# Fitting a minibinder to a Sphingomonas Hpt domain

How can one small protein match a surface that is part oil and part charge? The site on this Hpt domain-containing protein, from an unclassified Sphingomonas, is mostly helical. It mixes leucine, methionine and phenylalanine with arginines, acidic residues and glycines that leave the backbone exposed. A partner has to cover the greasy parts without stranding the polar ones.

The target sequence: MNEPTDLTERMRPLRARFLKRLSEDREALLVAHAGADAAALHAICHRLAGNAGLFGFTELGGAARRVEDAIVNDQEPDLRDRLIDQLLEMLTATVQDPEP

The starting binder, a 94-residue miniprotein: SKISEKYIDKEVDEMLEALDDGGDISKKDRKKYAKILKKFIKNVIDLIKEAYDDEDDIDEEEIEEIVEKFSPRAVENAKSDPNYLDRIEDNLSN

Co-folded model of the target and the binder:
Amino acid sequence: MNEPTDLTERMRPLRARFLKRLSEDREALLVAHAGADAAALHAICHRLAGNAGLFGFTELGGAARRVEDAIVNDQEPDLRDRLIDQLLEMLTATVQDPEP
Amino acid sequence: SKISEKYIDKEVDEMLEALDDGGDISKKDRKKYAKILKKFIKNVIDLIKEAYDDEDDIDEEEIEEIVEKFSPRAVENAKSDPNYLDRIEDNLSN
């Protein structure tokens, strides 16, 4: 039996914690979006944009970055809403089938 | 501690060299980035320790291997996102 995938196995607990937090972030983002809570949206996206790519979820991190940038740059509400919807779709897909 | 300050400083220097990539980072910016990167590595180490409830389940070499998985990803992110270092400064310690 080979000297395996020890790094993959060692990463598993960290990845599990990230994915659990991701599920919580999805729920918090839904609430923040429905309530037009820009500060909560920003805080969630700020953290996802920093962390998701570190765990191999590069496109998810990019989606969060685009939302954060749209909020910070005070971009048009229609654009912000589309970016938030795209992020939520990715979050839903990732939580249901977490494959980076 | 389990992970030496010397290891952390070496990893920070490697990340800084990769970020500079033949460019010219000022001494002021290099100092600023070094502080952020050192905090990032310490936060990753803390995350690893939190994920392993019993520190006897993971040794120093294994912790360093995980850190070295995260470091190049952070460098790539910082190269493609000018705000990336700001995004990660306190992220992993929340």
């Amino acid at each position: 039996m080979n000297e395996p995938t020890d790094l993959t196995e060692r990463m598993r607990p960290l990845r599990a914690r990230f994915l659990k937090r991701l599920s919580e972030d999805r729920e918090a983002l839904l609430v923040a979006h429905a309530g037009a809570d820009a500060a909560a949206l920003h805080a969630i996206c700020h953290r996802l944009a920093g962390n998701a790519g570190l765990f191999g979820f590069t496109e998810l991190g990019g989606a969060a970055r685009r939302v954060e940038d749209a909020i910070v740059n005070d971009q048009e509400p229609d654009l912000r809403d589309r970016l938030i919807d795209q992020l939520l779709e990715m979050l839903t897909a990732t939580v249901q089938d977490p494959e980076p | 501690s389990k992970i030496s300050e010397k290891y952390i400083d070496k990893e920070v220097d490697e990340m800084l060299e990769a970020l500079d990539d033949g460019g010219d980072i000022s001494k002021k910016d290099r100092k600023k980035y070094a502080k952020i990167l050192k905090k990032f590595i310490k936060n990753v180490i803390d995350l690893i320790k939190e994920a392993y409830d019993d520190e006897d389940d993971i040794d120093e070499e294994e912790i360093e291997e995980i850190v070295e998985k995260f470091s190049p990803r952070a460098v790539e992110n910082a190269k493609s996102d000018p705000n990336y270092l700001d995004r990660i400064e306190d992220n992993l310690s929340n």

All structures and effects described here come from computation, and none from experiment. Each variant carries mutations in the binder and is compared with the incumbent, the best design so far, which stays in place unless beaten.

## The faces of binder helices 3 and 4

What is the predicted binding outcome of R73N? A large reduction. Arg73, in helix 3, lies against target Leu54 and hydrogen-bonds to its backbone. Asparagine does the same, so the local contacts explain little. Elsewhere, binder Ser80 and Arg87 lose backbone hydrogen bonds with target Arg65 and His46, hinting that the shorter residue changes how the binder sits.

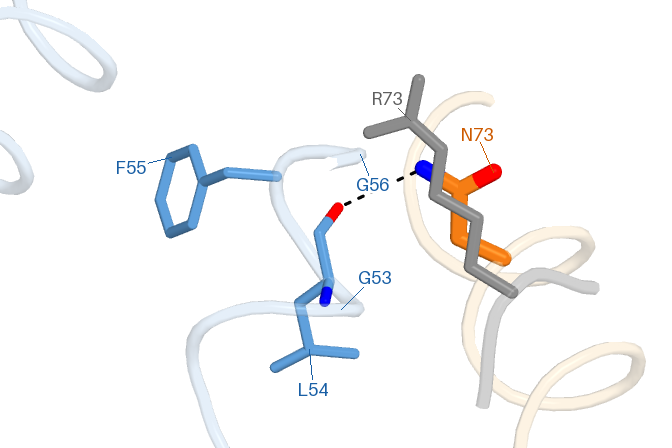
R73N beside target Gly53, Leu54, Phe55 and Gly56, with the old side chain in gray, the new one in orange and target residues in blue. Each close-up shows one of several predicted models, with close polar atoms joined by dashes; the text counts only contacts that most of the models share.

Might the variant with R87Y and L92Q be expected to bind more poorly? Yes, much more poorly. Arg87, in helix 4, forms salt bridges with target Glu68 and Asp69, despite the like charge of target Arg65 nearby. Tyrosine still touches this patch but has no charge to pair. Position 92 only grazed target Asn51 as leucine and drifts clear as glutamine. The lost salt bridges are the likelier cause, though the mutations are not separated.

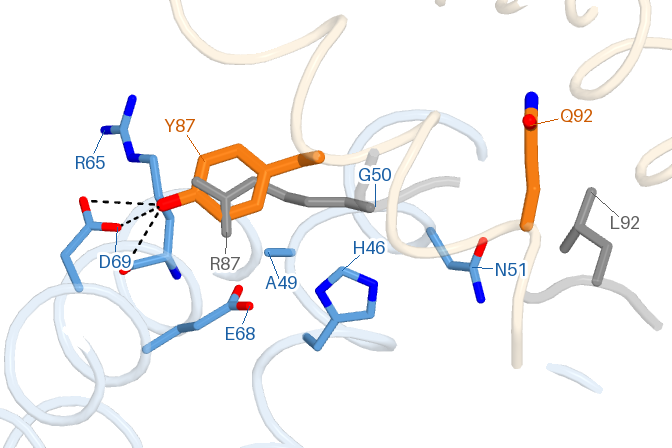
R87Y and L92Q with target His46, Ala49, Gly50, Asn51, Arg65, Glu68 and Asp69.

Does combining F70Y and R87G improve the modelled fit? No, it worsens sharply, and no reliable bound arrangement emerges. Phe70, in helix 3, normally nestles among target Met11, Leu14, Leu54 and Phe55, an oily setting for a hydroxyl. Glycine removes the charged side chain at 87 and may loosen its helix. Either could be responsible.

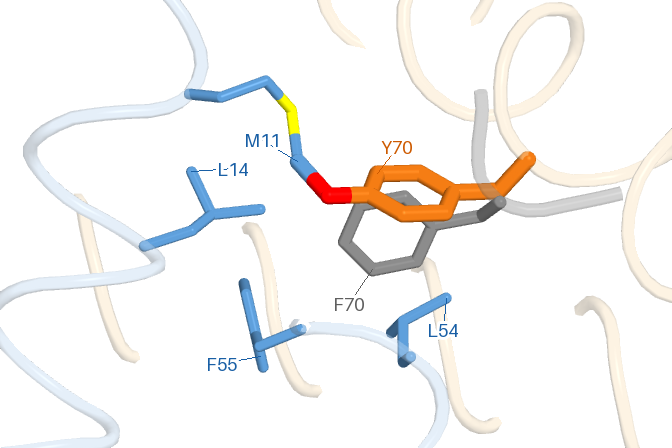
F70Y with target Met11, Leu14, Leu54 and Phe55.

## Binder helix 2 and the target's nonpolar patch

How is predicted binding affected by A51L together with N91W? Negatively. Ala51, in helix 2, rests on target Pro13 and Leu14, whereas leucine leaves Pro13 and reaches Arg17, Phe18 and Arg21. In helix 4, Asn91 hydrogen-bonds to the backbone of target Arg47, whereas tryptophan bonds to that of His46. The binder moves, and its Glu50 trades target Arg17 for Arg21. The added bulk may not fit the original seating.

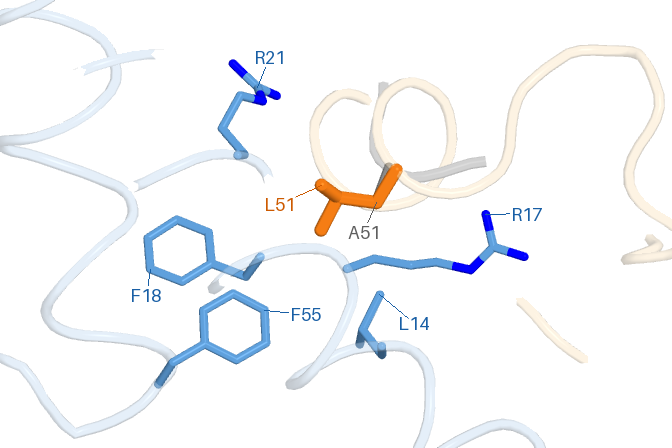
A51L with target Leu14, Arg17, Phe18, Arg21 and Phe55, the old binder overlaid on the new pose.

Is modelled binding preserved, improved or reduced following F40I? Greatly reduced. Phe40, in helix 2, leans on target Leu54, and isoleucine makes no lasting contact. Binder Leu47 also slips from target Leu14 to Phe55. Being hydrophobic seems insufficient here; the ring probably supplies necessary reach.

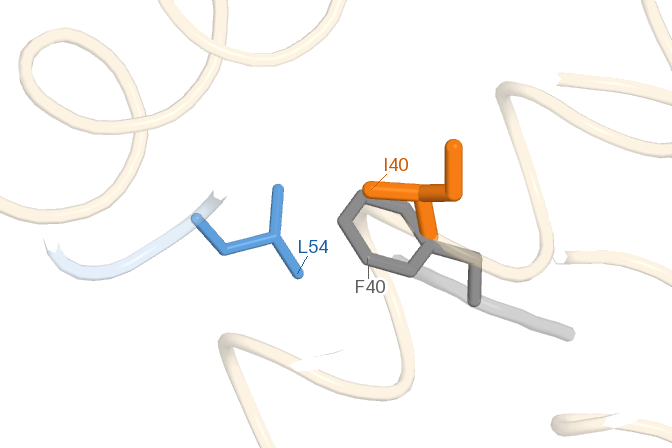
F40I with target Leu54.

Is the variant with R73Y and R87Y a weaker or stronger partner? Far weaker, the prediction suggests. Tyr73 gives up the hold on target Leu54. Tyr87 abandons the acidic patch, bonding to the backbone of target Ala49 and lying along Gly53, Thr58 and Gly61. The binder reorients, pulling its Ala51 and Tyr52 off target Pro13. The rings apparently cannot stand in for this pair of arginines.

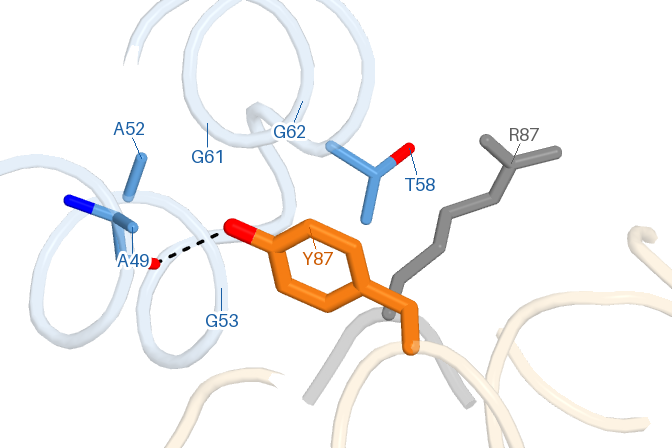
R87Y with target Ala49, Gly53, Thr58 and Gly61, the old binder overlaid on the new pose.

What does I48N do to predicted binding? It brings a large reduction, with no dependable placement on the target. Ile48, in helix 2, only brushes target Leu14, so direct contact hardly explains this. It may support the binder's own hydrophobic core, a job for which asparagine is poorly suited.

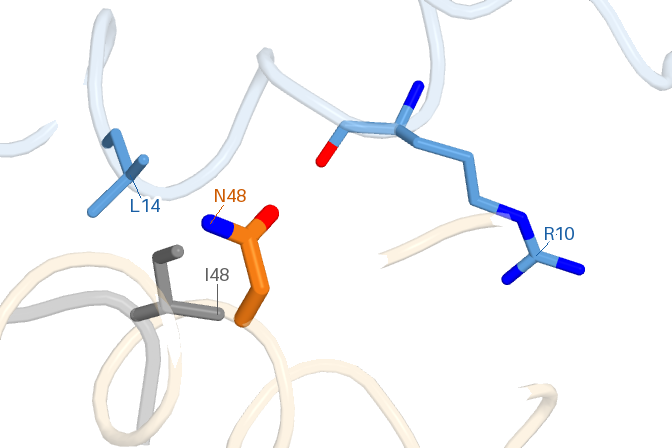
I48N with target Arg10 and Leu14.

Should we expect poorer binding from L47Q with I88Y? Yes, far poorer. Leu47, in helix 2, covers target Leu14, while polar glutamine only skims Arg17 and Asn51. Ile88, in helix 4, sits against target Gly50, a contact the larger tyrosine does not keep. Each mutation gives up nonpolar contact, and their shares of the loss are unknown.

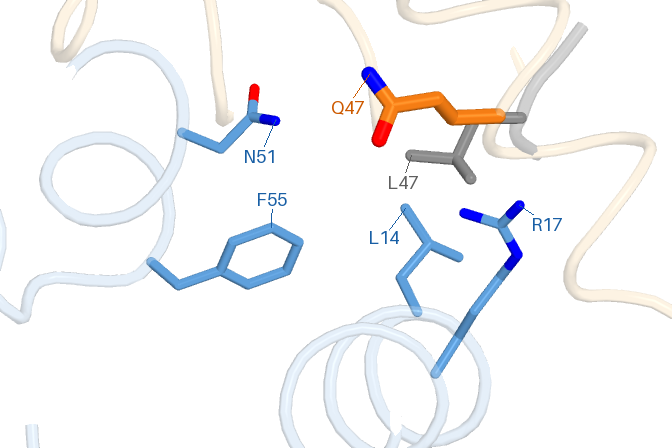
L47Q with target Leu14, Arg17, Asn51 and Phe55.

## Along binder helix 3

Does E62Q with A74G improve complementarity? No, predicted binding worsens greatly. Glu62 forms a salt bridge with target Arg10; glutamine stays alongside but lacks the charge. Ala74 lightly touches target Leu54, and glycine loses that contact while favoring a helix less. Lost charge pairing and a looser helix are both plausible causes.

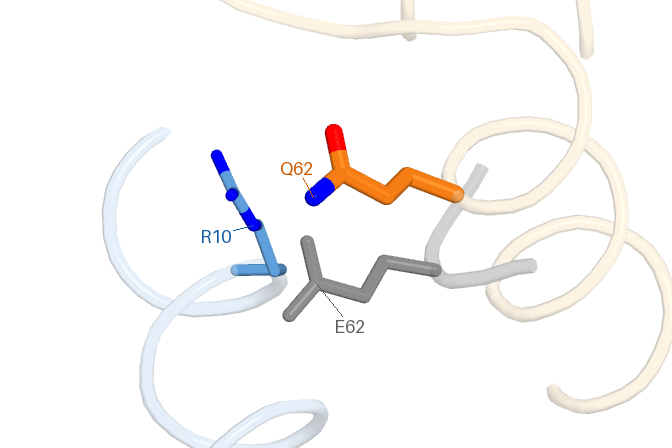
E62Q with target Arg10.

How does computed binding respond to E61K plus K69I? Positively, and this variant becomes the incumbent, carrying both mutations forward. Position 61 has no persistent target contact as either residue. At 69, isoleucine meets target Leu7 and Met11 just as lysine did, but offers these oily neighbors an uncharged surface. Binder Leu47 gains target Phe55, while binder Ile66 eases off Met11. The hydrophobic match is an appealing explanation, but the charge reversal at 61 could also contribute.

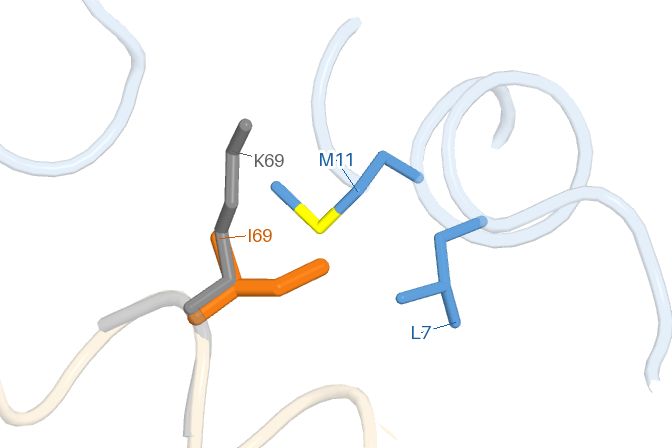
K69I with target Leu7 and Met11.

Does I66Y preserve, improve or reduce predicted binding? It reduces it greatly. In the incumbent, Ile66 lightly touches target Arg10, Met11 and Leu14. Tyrosine presses more firmly on Arg10 and Met11, yet binder Leu47 loses target Phe55 and binder Arg87 loses its backbone bond with His46. The ring may act as a wedge, gaining contact locally at the expense of the wider fit.

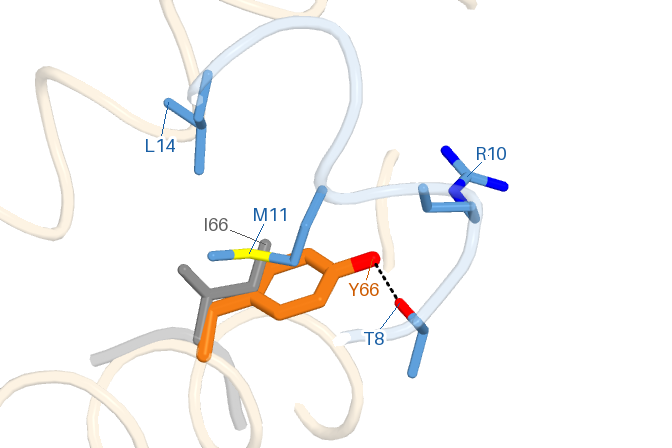
I66Y with target Thr8, Arg10, Met11 and Leu14.

Is the variant with A74E and R87K a weaker or stronger partner? Much weaker, by prediction. Glu74 loses alanine's light touch on target Leu54. Lysine keeps the positive charge at 87 but contacts only target Arg65, without the salt bridges to Glu68 and Asp69. The binder resettles, and its Tyr84 loses a hydrogen bond to target Gly50. Arginine's longer, forked side chain may matter beyond its charge, although Glu74 could be what displaces the binder.

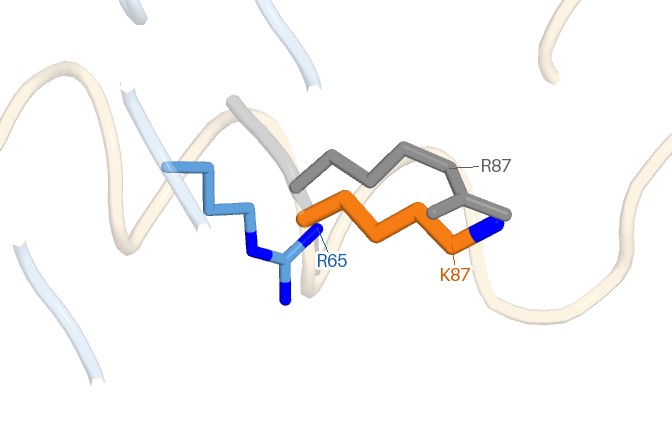
R87K with target Arg65, the old binder overlaid on the new pose.

## Around target Arg17 and Gly50

What is the computed binding outcome of E50D? No meaningful shift, so the incumbent stays. Binder Glu50, in helix 2, forms a salt bridge with target Arg17, which the shorter aspartate only just reaches. That bridge may be worth little, or a nearby negative charge may suffice.

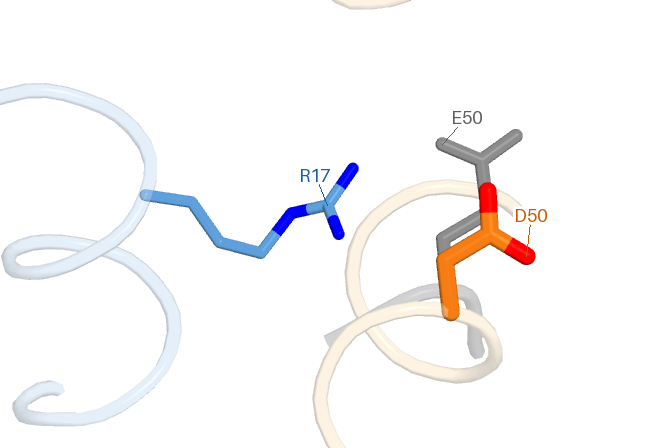
E50D with target Arg17.

Might Y84T be expected to bind more poorly? Yes, by a wide margin. Tyr84, in helix 4, lies over target Gly50 and hydrogen-bonds to its backbone. With no side chain, glycine lets a ring come close. Threonine also has a hydroxyl but seems too short to deliver it, and it makes no stable target contact. Gains elsewhere, such as binder Tyr52 meeting target Leu14, do not compensate.

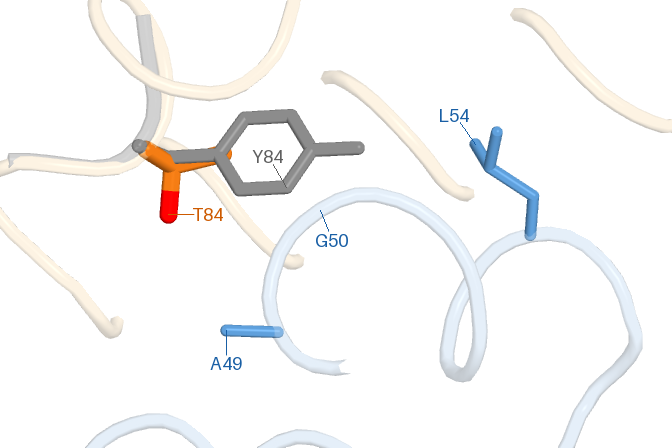
Y84T with target Ala49, Gly50 and Leu54.

Does A51V improve the fit to the target? Yes, predicted binding improves, and the mutation is carried forward in a new incumbent. Alanine touched target Pro13 and Leu14; valine keeps Pro13 and exchanges Leu14 for Arg17, whose stem offers nonpolar surface. Valine plausibly fills the space a little better without moving the binder, whereas the earlier variant with leucine here and Trp91 sat differently.

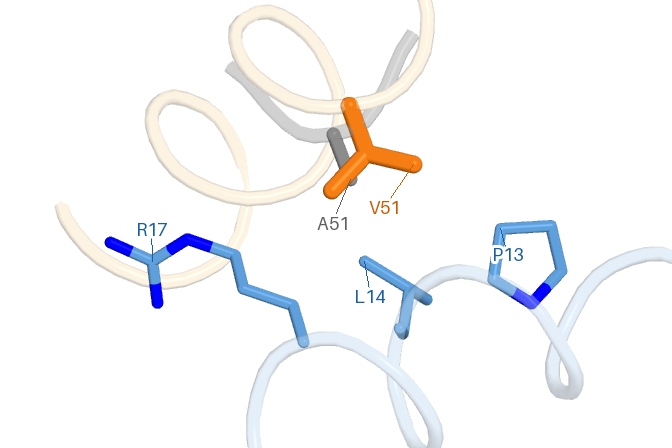
A51V with target Pro13, Leu14 and Arg17.

## Around target Leu14 and Leu54

How is predicted binding affected by L47M with R73N? Negatively. Methionine keeps leucine's contacts with target Leu14, Arg17 and Phe55, and Asn73 keeps the backbone bond to target Leu54. Binder Ser80 loses its bond with target Arg65, as it did with R73N alone. That casts suspicion on position 73, but the contacts offer little more.

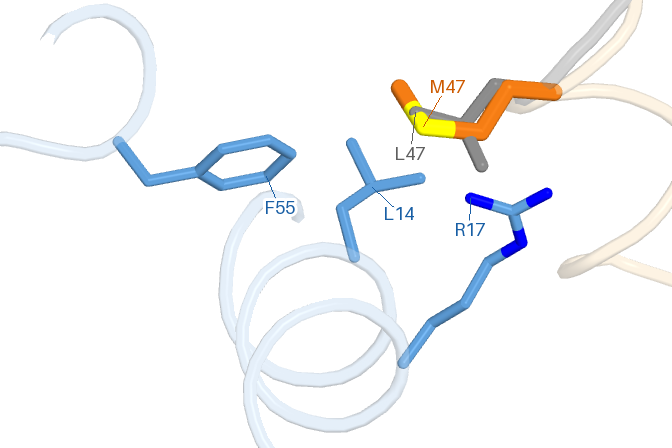
L47M with target Leu14, Arg17 and Phe55.

Is modelled binding preserved, improved or reduced following V51T and D81A? Reduced. Threonine, shaped like valine, keeps target Pro13 and Arg17 and adds Leu14, but brings a hydroxyl into nonpolar company. Asp81, in the loop before helix 4, forms a salt bridge with target Arg65 that alanine cannot. Backbone bonds from binder Asp57, Ser80 and Arg87 also disappear. Either mutation could account for the decline.

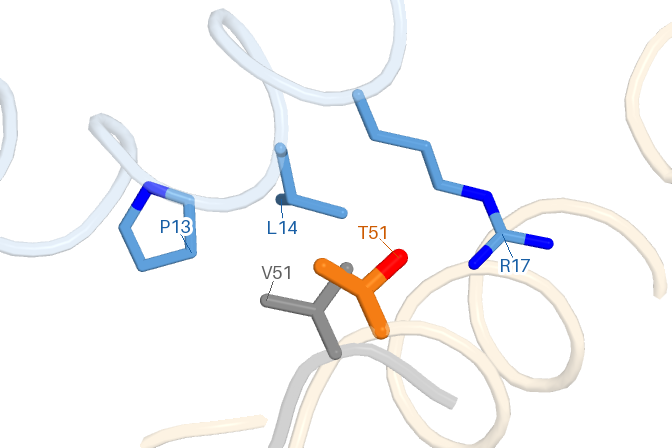
V51T with target Pro13, Leu14 and Arg17.

Does R73N alone make this incumbent a weaker or stronger partner? Weaker, it appears from the model. Here asparagine loses the backbone bond to target Leu54 and merely grazes Gly53 and Leu54. Since it also fared worse when that bond survived, arginine probably contributes something more, perhaps through its length or charge. L47M is therefore not needed to explain the earlier loss.

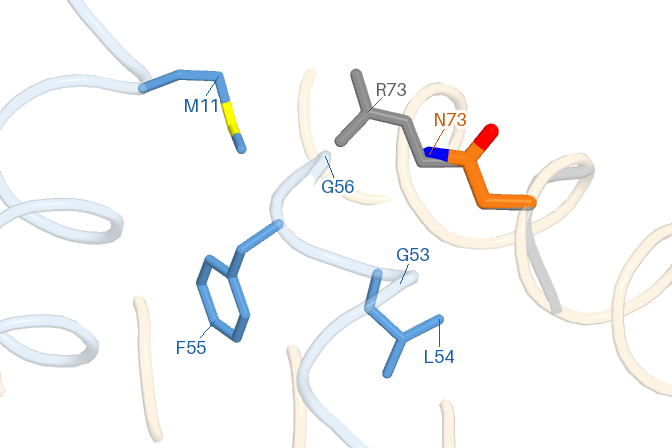
R73N with target Met11, Gly53, Leu54, Phe55 and Gly56.

## The whole interface

The best design overall carries A51V, E61K and K69I. It is predicted to bind far better than the start, with a confidently modelled interface.

Its sequence: SKISEKYIDKEVDEMLEALDDGGDISKKDRKKYAKILKKFIKNVIDLIKEVYDDEDDIDEKEIEEIVEIFSPRAVENAKSDPNYLDRIEDNLSN

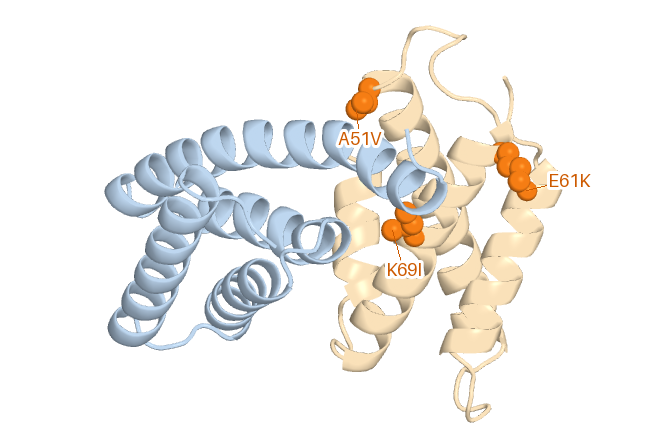
The final complex, with the target in pale blue, the binder in pale orange and the side chains that differ from the start as orange spheres.

So what does this target want? The predictions favor well-sized hydrophobic side chains over its Leu7, Met11, Pro13, Leu14, Leu54 and Phe55. On the binder, that means a ring at 40, valine at 51, and isoleucine at 48 and 66. Leu47, Ile69 and Phe70 complete this surface, though they were changed only alongside other mutations.

Around that patch, the predictions favor long polar side chains: binder Arg73 reaching the backbone of target Leu54, and binder Tyr84 reaching that of Gly50. With less direct evidence, they favor binder Arg87 facing target Glu68 and Asp69, and acidic residues at 62 and 81 facing target Arg10 and Arg65. Binder position 50 accepts either acidic residue.

The predictions discourage shortening the side chains at 40, 73 and 84, putting a polar residue at 48 or a bulky ring at 66, and giving up Arg87, whose every replacement appeared in a much poorer variant. They favor added bulk only where it leaves the rest of the binder seated.